Biochemist: This site mixes exposed hydrophobic side chains with charges and polar loops, so a binder has to cover greasy surface while compensating polar groups for the water they lose. The target is a CENP-V/GFA domain-containing protein from Aspergillaceae, and the binder is a 63-residue minibinder.

Target sequence: MSTPDVVTGSCLCQKVRYKVTGCPRTTIICHCDSCRKSTGSAFMANGFYLKNQLQVLAGEDALRVYHDKSTGSGKPLSRSFCSNCGSPLFISSESIDPTAVTVTSGTMDLGPAKSEWEPKMEVFCARRREWLVPVEGTEKHDALM

Starting binder: GRIARMLLEPLREDPNGQYFIHLYFYLFRLLEEGKSEEEVAREARRFIEEYLRHQREERRRRQ

The predicted pose of the binder on its target:
């Protein structure tokens, strides 16, 4: 690794702006119900980072957190989104690992080239919508593993 | 491995993937920090058993 990548991102309305520095731990397509419901899409594609790689540059006052208590421990996942436009941005859990965060790839300022972003893992593939073709080159798992 | 097997079976139909993504990488980080596989498996079982207990309580509440 010769140079850390810096990728900026923003919500739809541009009020919340952020950057991530360095490589994500991994990049994940998740087909679970929560991922589909939270995005309103067939899946969610995220980068998995440490919180110290993420910096909110503007609009922190527009961030709102939905405390998703559907988790098994009764302790919430924190789903951060823009209160003005609704864009889902970050997911974290203080009760599991307070140093980790996932960042939605759809809010990152990326071009279409796979060199800028590509998924490394597909998880919960048993729940993939049947009309989707599995993404080539990913490590695939029917559930988490 | 052993940790993957402990997580896989109860998670097959689970709608809460983001919880388990965070749990999986936390457990893997413990291994990187030098915890034994036995210690990490014990942590994994604790989280999974607590999760399953809560899910049973949530289902009862919603019915």
């Amino acid at each position: 690794m010769s140079t850390p990548d810096v990728v900026t991102g923003s919500c739809l309305c541009q009020k919340v702006r952020y950057k991530v520095t360095g490589c994500p731990r991994t990049t994940i397509i998740c087909h679970c119900d929560s991922c589909r419901k939270s995005t309103g899409s067939a899946f969610m594609a995220n980068g998995f980072y440490l919180k110290n790689q993420l910096q909110v540059l503007a609009g922190e006052d527009a961030l709102r957190v939905y405390h998703d208590k559907s988790t098994g421990s009764g302790k919430p996942l924190s789903r951060s989104f823009c209160s003005n436009c609704g864009s889902p941005l970050f997911i974290s859990s203080e009760s599991i690992d307070p140093t980790a965060v996932t960042v939605t790839s759809g809010t990152m300022d990326l071009g279409p080239a796979k060199s800028e972003w590509e998924p490394k893992m597909e998880v919960f593939c048993a729940r993939r919508r049947e009309w989707l073709v599995p993404v080539e080159g990913t490590e695939k798992h029917d559930a988490l593993m | 491995g052993r940790i993957a097997r402990m997580l896989l079976e109860p998670l097959r139909e689970d709608p809460n993937g983001q919880y388990f993504i965070h749990l999986y990488f936390y457990l893997f980080r413990l291994l990187e920090e030098g915890k034994s596989e036995e210690e990490v498996a014990r942590e994994a079982r604790r989280f999974i058993e607590e999760y399953l207990r809560h899910q049973r309580e949530e289902r009862r509440r919603r019915q």

Structural biologist: Every structure and binding outcome here is a computer prediction, not a measurement. Each step is compared with the working design, the best variant up to that point.

Biochemist: Is predicted binding increased, decreased or unchanged by the swap D14S?

Structural biologist: Increased, so it enters the working design. In the binder's loop, Asp14 only grazes target Phe124, and Ser14 only brushes target Thr71, Phe124 and Arg127. Nearby, however, binder Asn16 gains contact with target Ser34 and a hydrogen bond to target Asp68. A small, uncharged residue may help the loop settle.

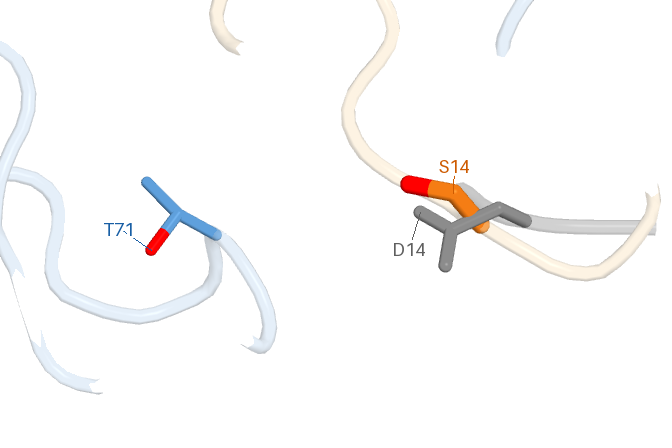
D14S, with the old side chain in gray, the new one in orange and target Thr71 in blue. Dashes in these pictures mark polar contacts in a single prediction; the text goes by what most predictions agree on, which may be fewer bonds.

Biochemist: Does E13Y with F20H reduce affinity?

Structural biologist: No, predicted affinity seems steady, and the working design stays as it is. In binder helix 1, Tyr13 loses the glutamate's faint touch on target Arg127. In helix 2, His20 lies more firmly against target Leu144 than phenylalanine does, but binder Ile21 and Tyr24 lose that leucine. The changes may cancel.

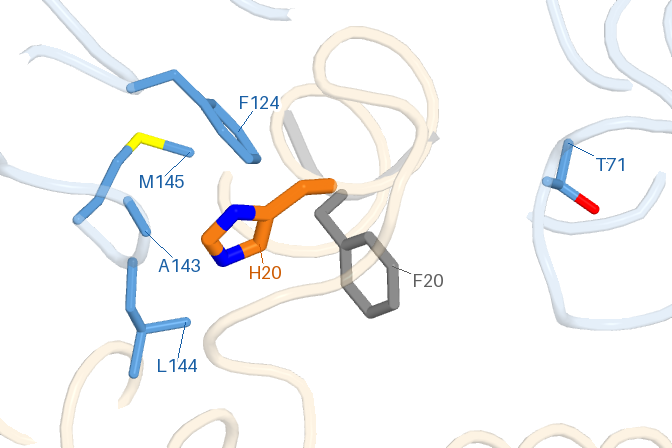
F20H with target Thr71, Phe124, Leu144 and Met145.

Biochemist: Should N16Q with I21E go into affinity maturation?

Structural biologist: No, the pair is predicted to undermine binding severely. The binder's loop residue Asn16 hydrogen-bonds to target Asp68 and the Ser70 backbone, while its helix 2 residue Ile21 nestles among target Ile28, Cys30, Phe48 and Leu144. The variant cannot be placed reliably, so its contacts are unknown. Burying a carboxylate in that hydrophobic patch is probably costly, though this step cannot separate the swaps.

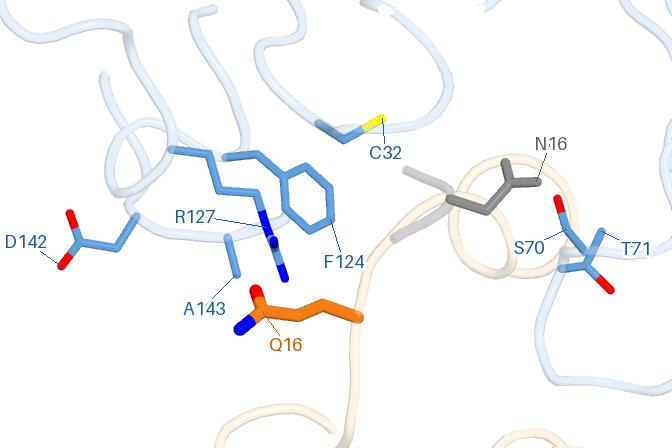
N16Q, overlaid on the working design's pose, with target Cys32, Ser70 and Thr71.

Biochemist: Does a variant carrying N16Q and E50M bind more or less avidly than the working design?

Structural biologist: Less avidly, by prediction. Binder Gln16 still touches target Ser70 and Thr71 but lacks the asparagine's hydrogen bonds, perhaps because its amide reaches too far. In binder helix 3, Met50 keeps contact with target Lys75 but cannot form the glutamate's salt bridge. Either loss could matter.

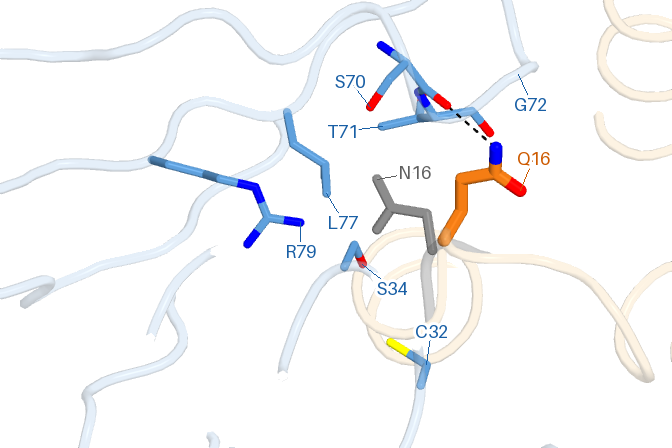
N16Q with target Ser34, Ser70 and Thr71.

Biochemist: Choose a label for N16S with L23F: beneficial, detrimental or neutral.

Structural biologist: Detrimental to modelled binding. Binder Ser16 retains only target Thr71 and seems too short for the asparagine's hydrogen bonds. In binder helix 2, Phe23 meets target Ile96 just as leucine does, while binder Phe47 loses that contact. Neither swap can take the blame alone.

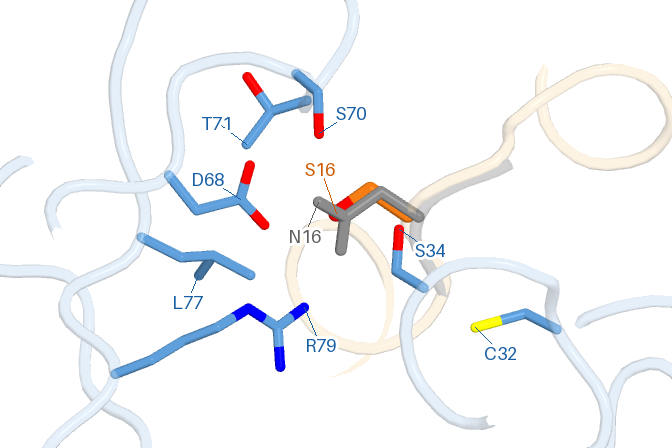
N16S with target Ser34, Asp68, Ser70 and Thr71.

Biochemist: How would you classify the effect of F25Y with F47Q?

Structural biologist: Predicted binding is decreased. In binder helix 2, Tyr25 keeps the phenylalanine's partners, target Arg25, Thr26 and Phe48. In helix 3, Gln47 trades packing against target Ile96 for a hydrogen bond to target Lys75, and binder His22 also loses Ile96. Uncovering that hydrophobic residue may contribute.

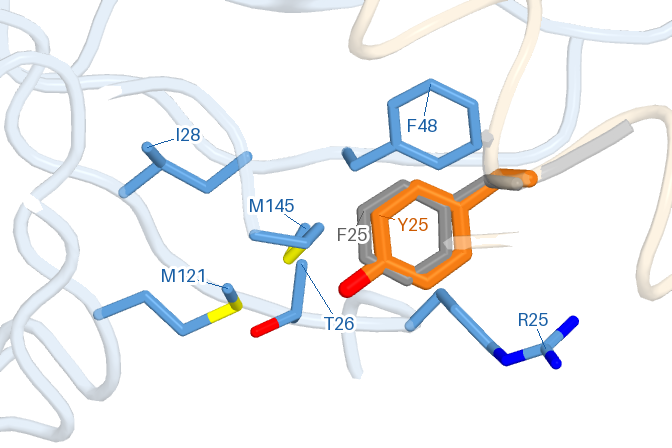
F25Y with target Arg25, Thr26 and Phe48.

Biochemist: Does F28G lower affinity?

Structural biologist: No, computed affinity looks about the same, and the swap is not kept. Phe28, in binder helix 2, only skims target Arg25, and glycine makes no lasting contact. The ring appears to add little to the interface.

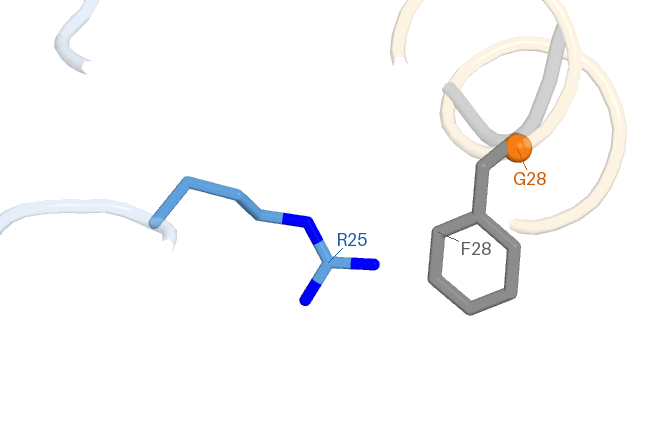
F28G beside target Arg25.

Biochemist: Should L11A go forward?

Structural biologist: Yes, it is predicted to boost binding and joins the working design. Leu11, in binder helix 1, rests on target Leu144, whereas alanine reaches both Leu144 and Phe124. Binder Leu7 also gains target Leu144, and binder Arg12 gains a backbone hydrogen bond to target Arg127, although some other contacts go. Less bulk plausibly lets the helix sit closer.

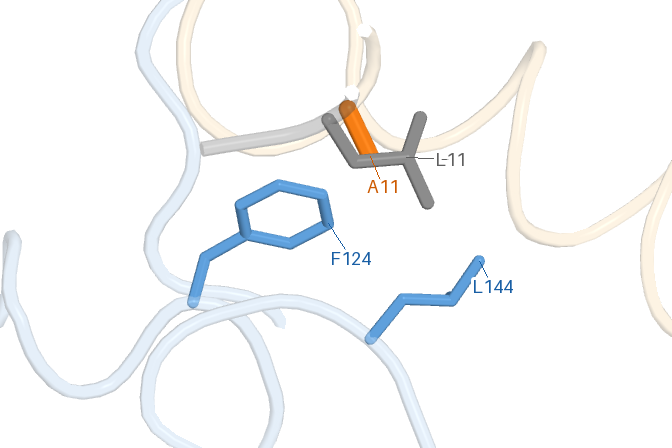
L11A with target Phe124 and Leu144.

Biochemist: Does the A11F variant bind more or less avidly than that?

Structural biologist: Less avidly in the prediction, so alanine stays. Binder Phe11 has no stable hold on target Phe124 or Leu144, and the bond from binder Arg12 to target Arg127 disappears. With alanine ahead of both leucine and phenylalanine, space here seems limited.

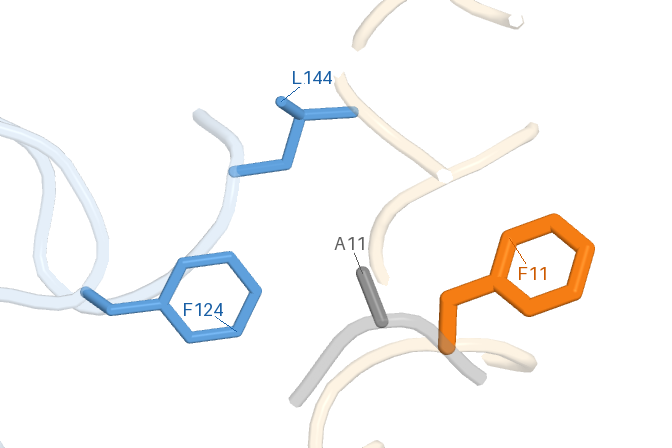
A11F with target Phe124 and Leu144.

Biochemist: Is F25E beneficial, detrimental or neutral?

Structural biologist: Detrimental to predicted binding. Binder Glu25 forms a salt bridge with target Arg25 and still touches target Phe48, but loses target Thr26. The ion pair apparently does not repay the loss of a broad aromatic face.

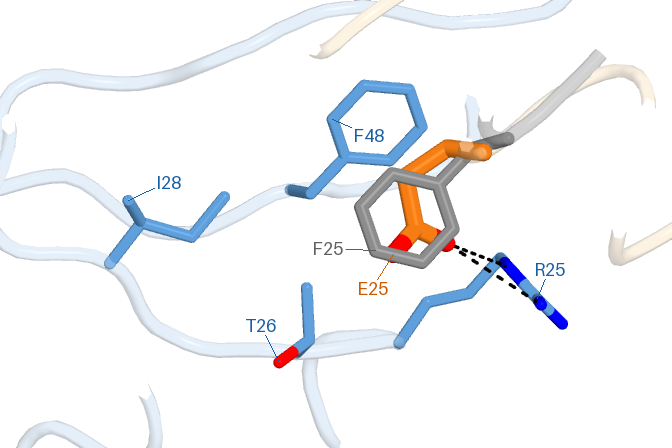
F25E with target Arg25, Thr26, Ile28 and Phe48.

Biochemist: Classify binding after N16L: increased, decreased or unchanged.

Structural biologist: Decreased, as modelled. In the working design, binder Asn16 hydrogen-bonds to target Ser34, Asp68 and Ser70. Leucine, similar in size but nonpolar, leaves them for target Lys69. Since this swap comes alone, it is the clearest sign that the amide matters.

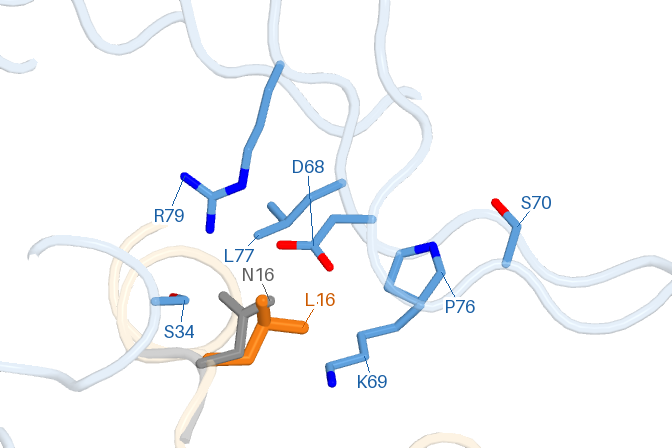
N16L with target Ser34, Asp68, Lys69 and Ser70.

Biochemist: Does L8Y with F28I reduce affinity?

Structural biologist: No, predicted affinity rises, and both enter the working design. In binder helix 1, Leu8 hardly reaches target Ala143 and Leu144, while Tyr8 lies against Ala143. Binder Ile28 has only a light touch on target Arg25, where Phe28 by this stage makes proper contact. The tyrosine's added surface may help, but the gain belongs to the pair.

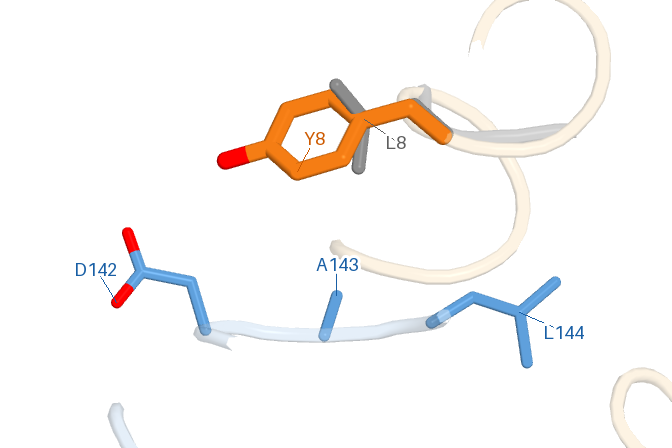
L8Y with target Asp142, Ala143 and Leu144.

Biochemist: Does H22K belong in affinity maturation?

Structural biologist: No, it is expected to weaken binding. His22, in binder helix 2, fits among target Phe48, Ser92, Ala100 and Val101 and hydrogen-bonds to target Thr102. Lysine keeps that bond and Ser92 and picks up target Ile91, but loses the rest. A flexible, charged chain probably fills this pocket less well than a compact ring.

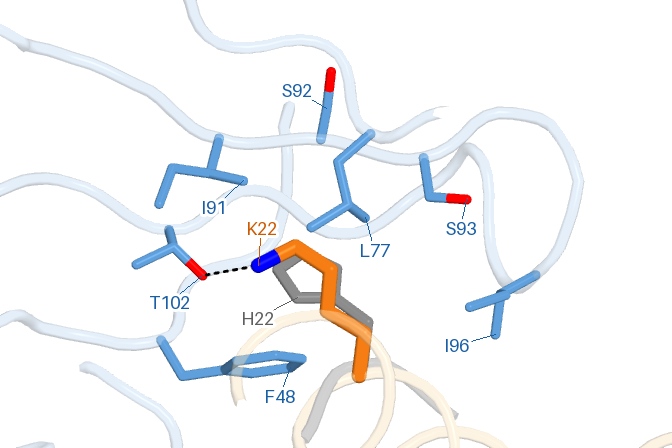
H22K with target Phe48, Ile91, Ser92 and Thr102.

Biochemist: Would Q18H make binding more or less avid?

Structural biologist: Less avid, by prediction. In binder helix 2, His18 keeps the glutamine's contacts with target Cys35 and Ile91, adds target Leu77 and hydrogen-bonds to target Thr102. Meanwhile binder His22 loses its own bond to Thr102, and binder Pro15 loses a backbone hydrogen bond to target Ser34. The ring seems to gain at its neighbours' expense.

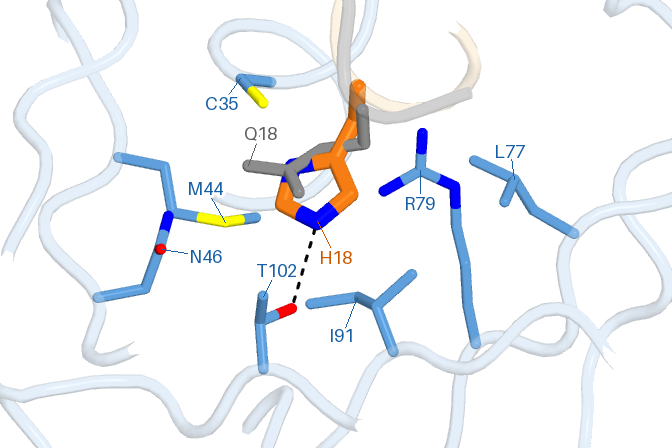
Q18H with target Cys35, Leu77, Ile91 and Thr102.

Biochemist: Which label fits Y8I with Q18L: beneficial, detrimental or neutral?

Structural biologist: Detrimental to computed binding. Binder Ile8 gives up target Ala143 and merely brushes Leu144. Binder Leu18 retains target Cys35 and Ile91, but binder Asn16 loses its hydrogen bond to target Ser34. Losing the ring, the amide or both could be responsible.

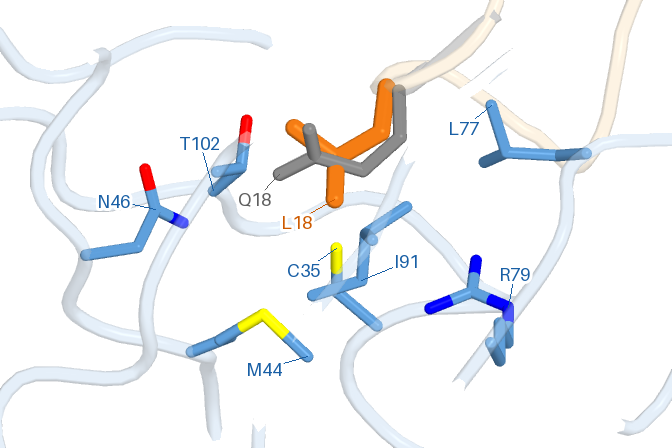
Q18L with target Cys35, Asn46, Ile91 and Thr102.

Biochemist: Is binding increased, decreased or unchanged by R12K with F25Y?

Structural biologist: Decreased, in the prediction. In binder helix 1, Lys12 preserves the backbone hydrogen bond to target Arg127, and binder Tyr25 keeps target Arg25, Thr26, Phe48 and Met145. The contacts do not explain the drop.

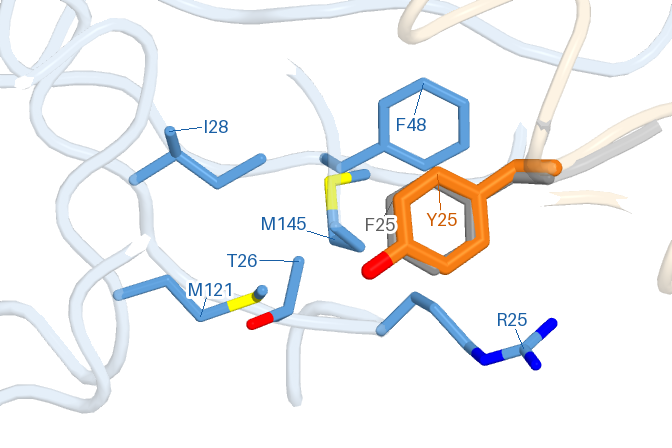
F25Y with target Arg25, Thr26, Phe48 and Met145.

Biochemist: Which variant ranks highest overall?

Structural biologist: The one carrying L8Y, L11A, D14S and F28I, which is predicted to bind far better than the start, with a confidently modelled interface.

Its sequence: GRIARMLYEPARESPNGQYFIHLYFYLIRLLEEGKSEEEVAREARRFIEEYLRHQREERRRRQ

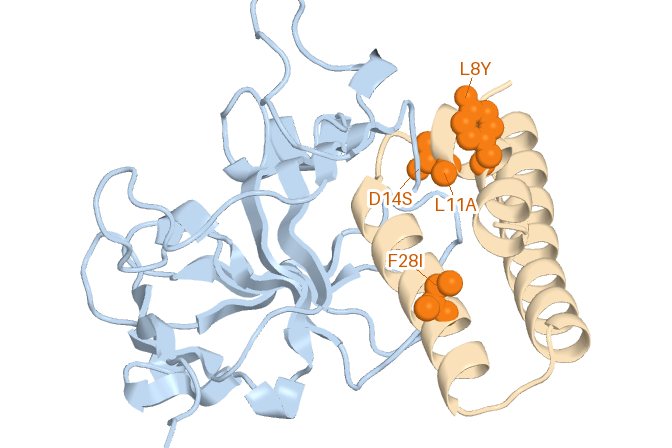
The whole final complex, with the target in pale blue, the binder in pale orange and side chains that differ from the start as orange spheres.

Biochemist: What does this target want from a binder?

Structural biologist: The predictions favor a helix 2 that combines hydrophobic packing with well-placed polar groups. Binder Ile21 and Phe25 cover the patch around target Phe48, binder His22 bonds to target Thr102, and binder Gln18 lies against target Cys35 and Ile91. Around them, binder Tyr19, Leu23, Tyr26 and Phe47 enclose target Ile96, while binder Arg29, Glu32 and Glu50 pair with target Asp97, Arg25 and Lys75, respectively.

In the binder's first helix and loop, they favor a small Ala11, an uncharged Ser14 and the short amide of Asn16. Tyr8 and Ile28 are favored as a pair, though position 28 appears tolerant. They disfavor bulk at binder position 11, a carboxylate at 25 and probably 21, lysine at 22, histidine at 18, and replacements that give up the hydrogen bonds of Asn16.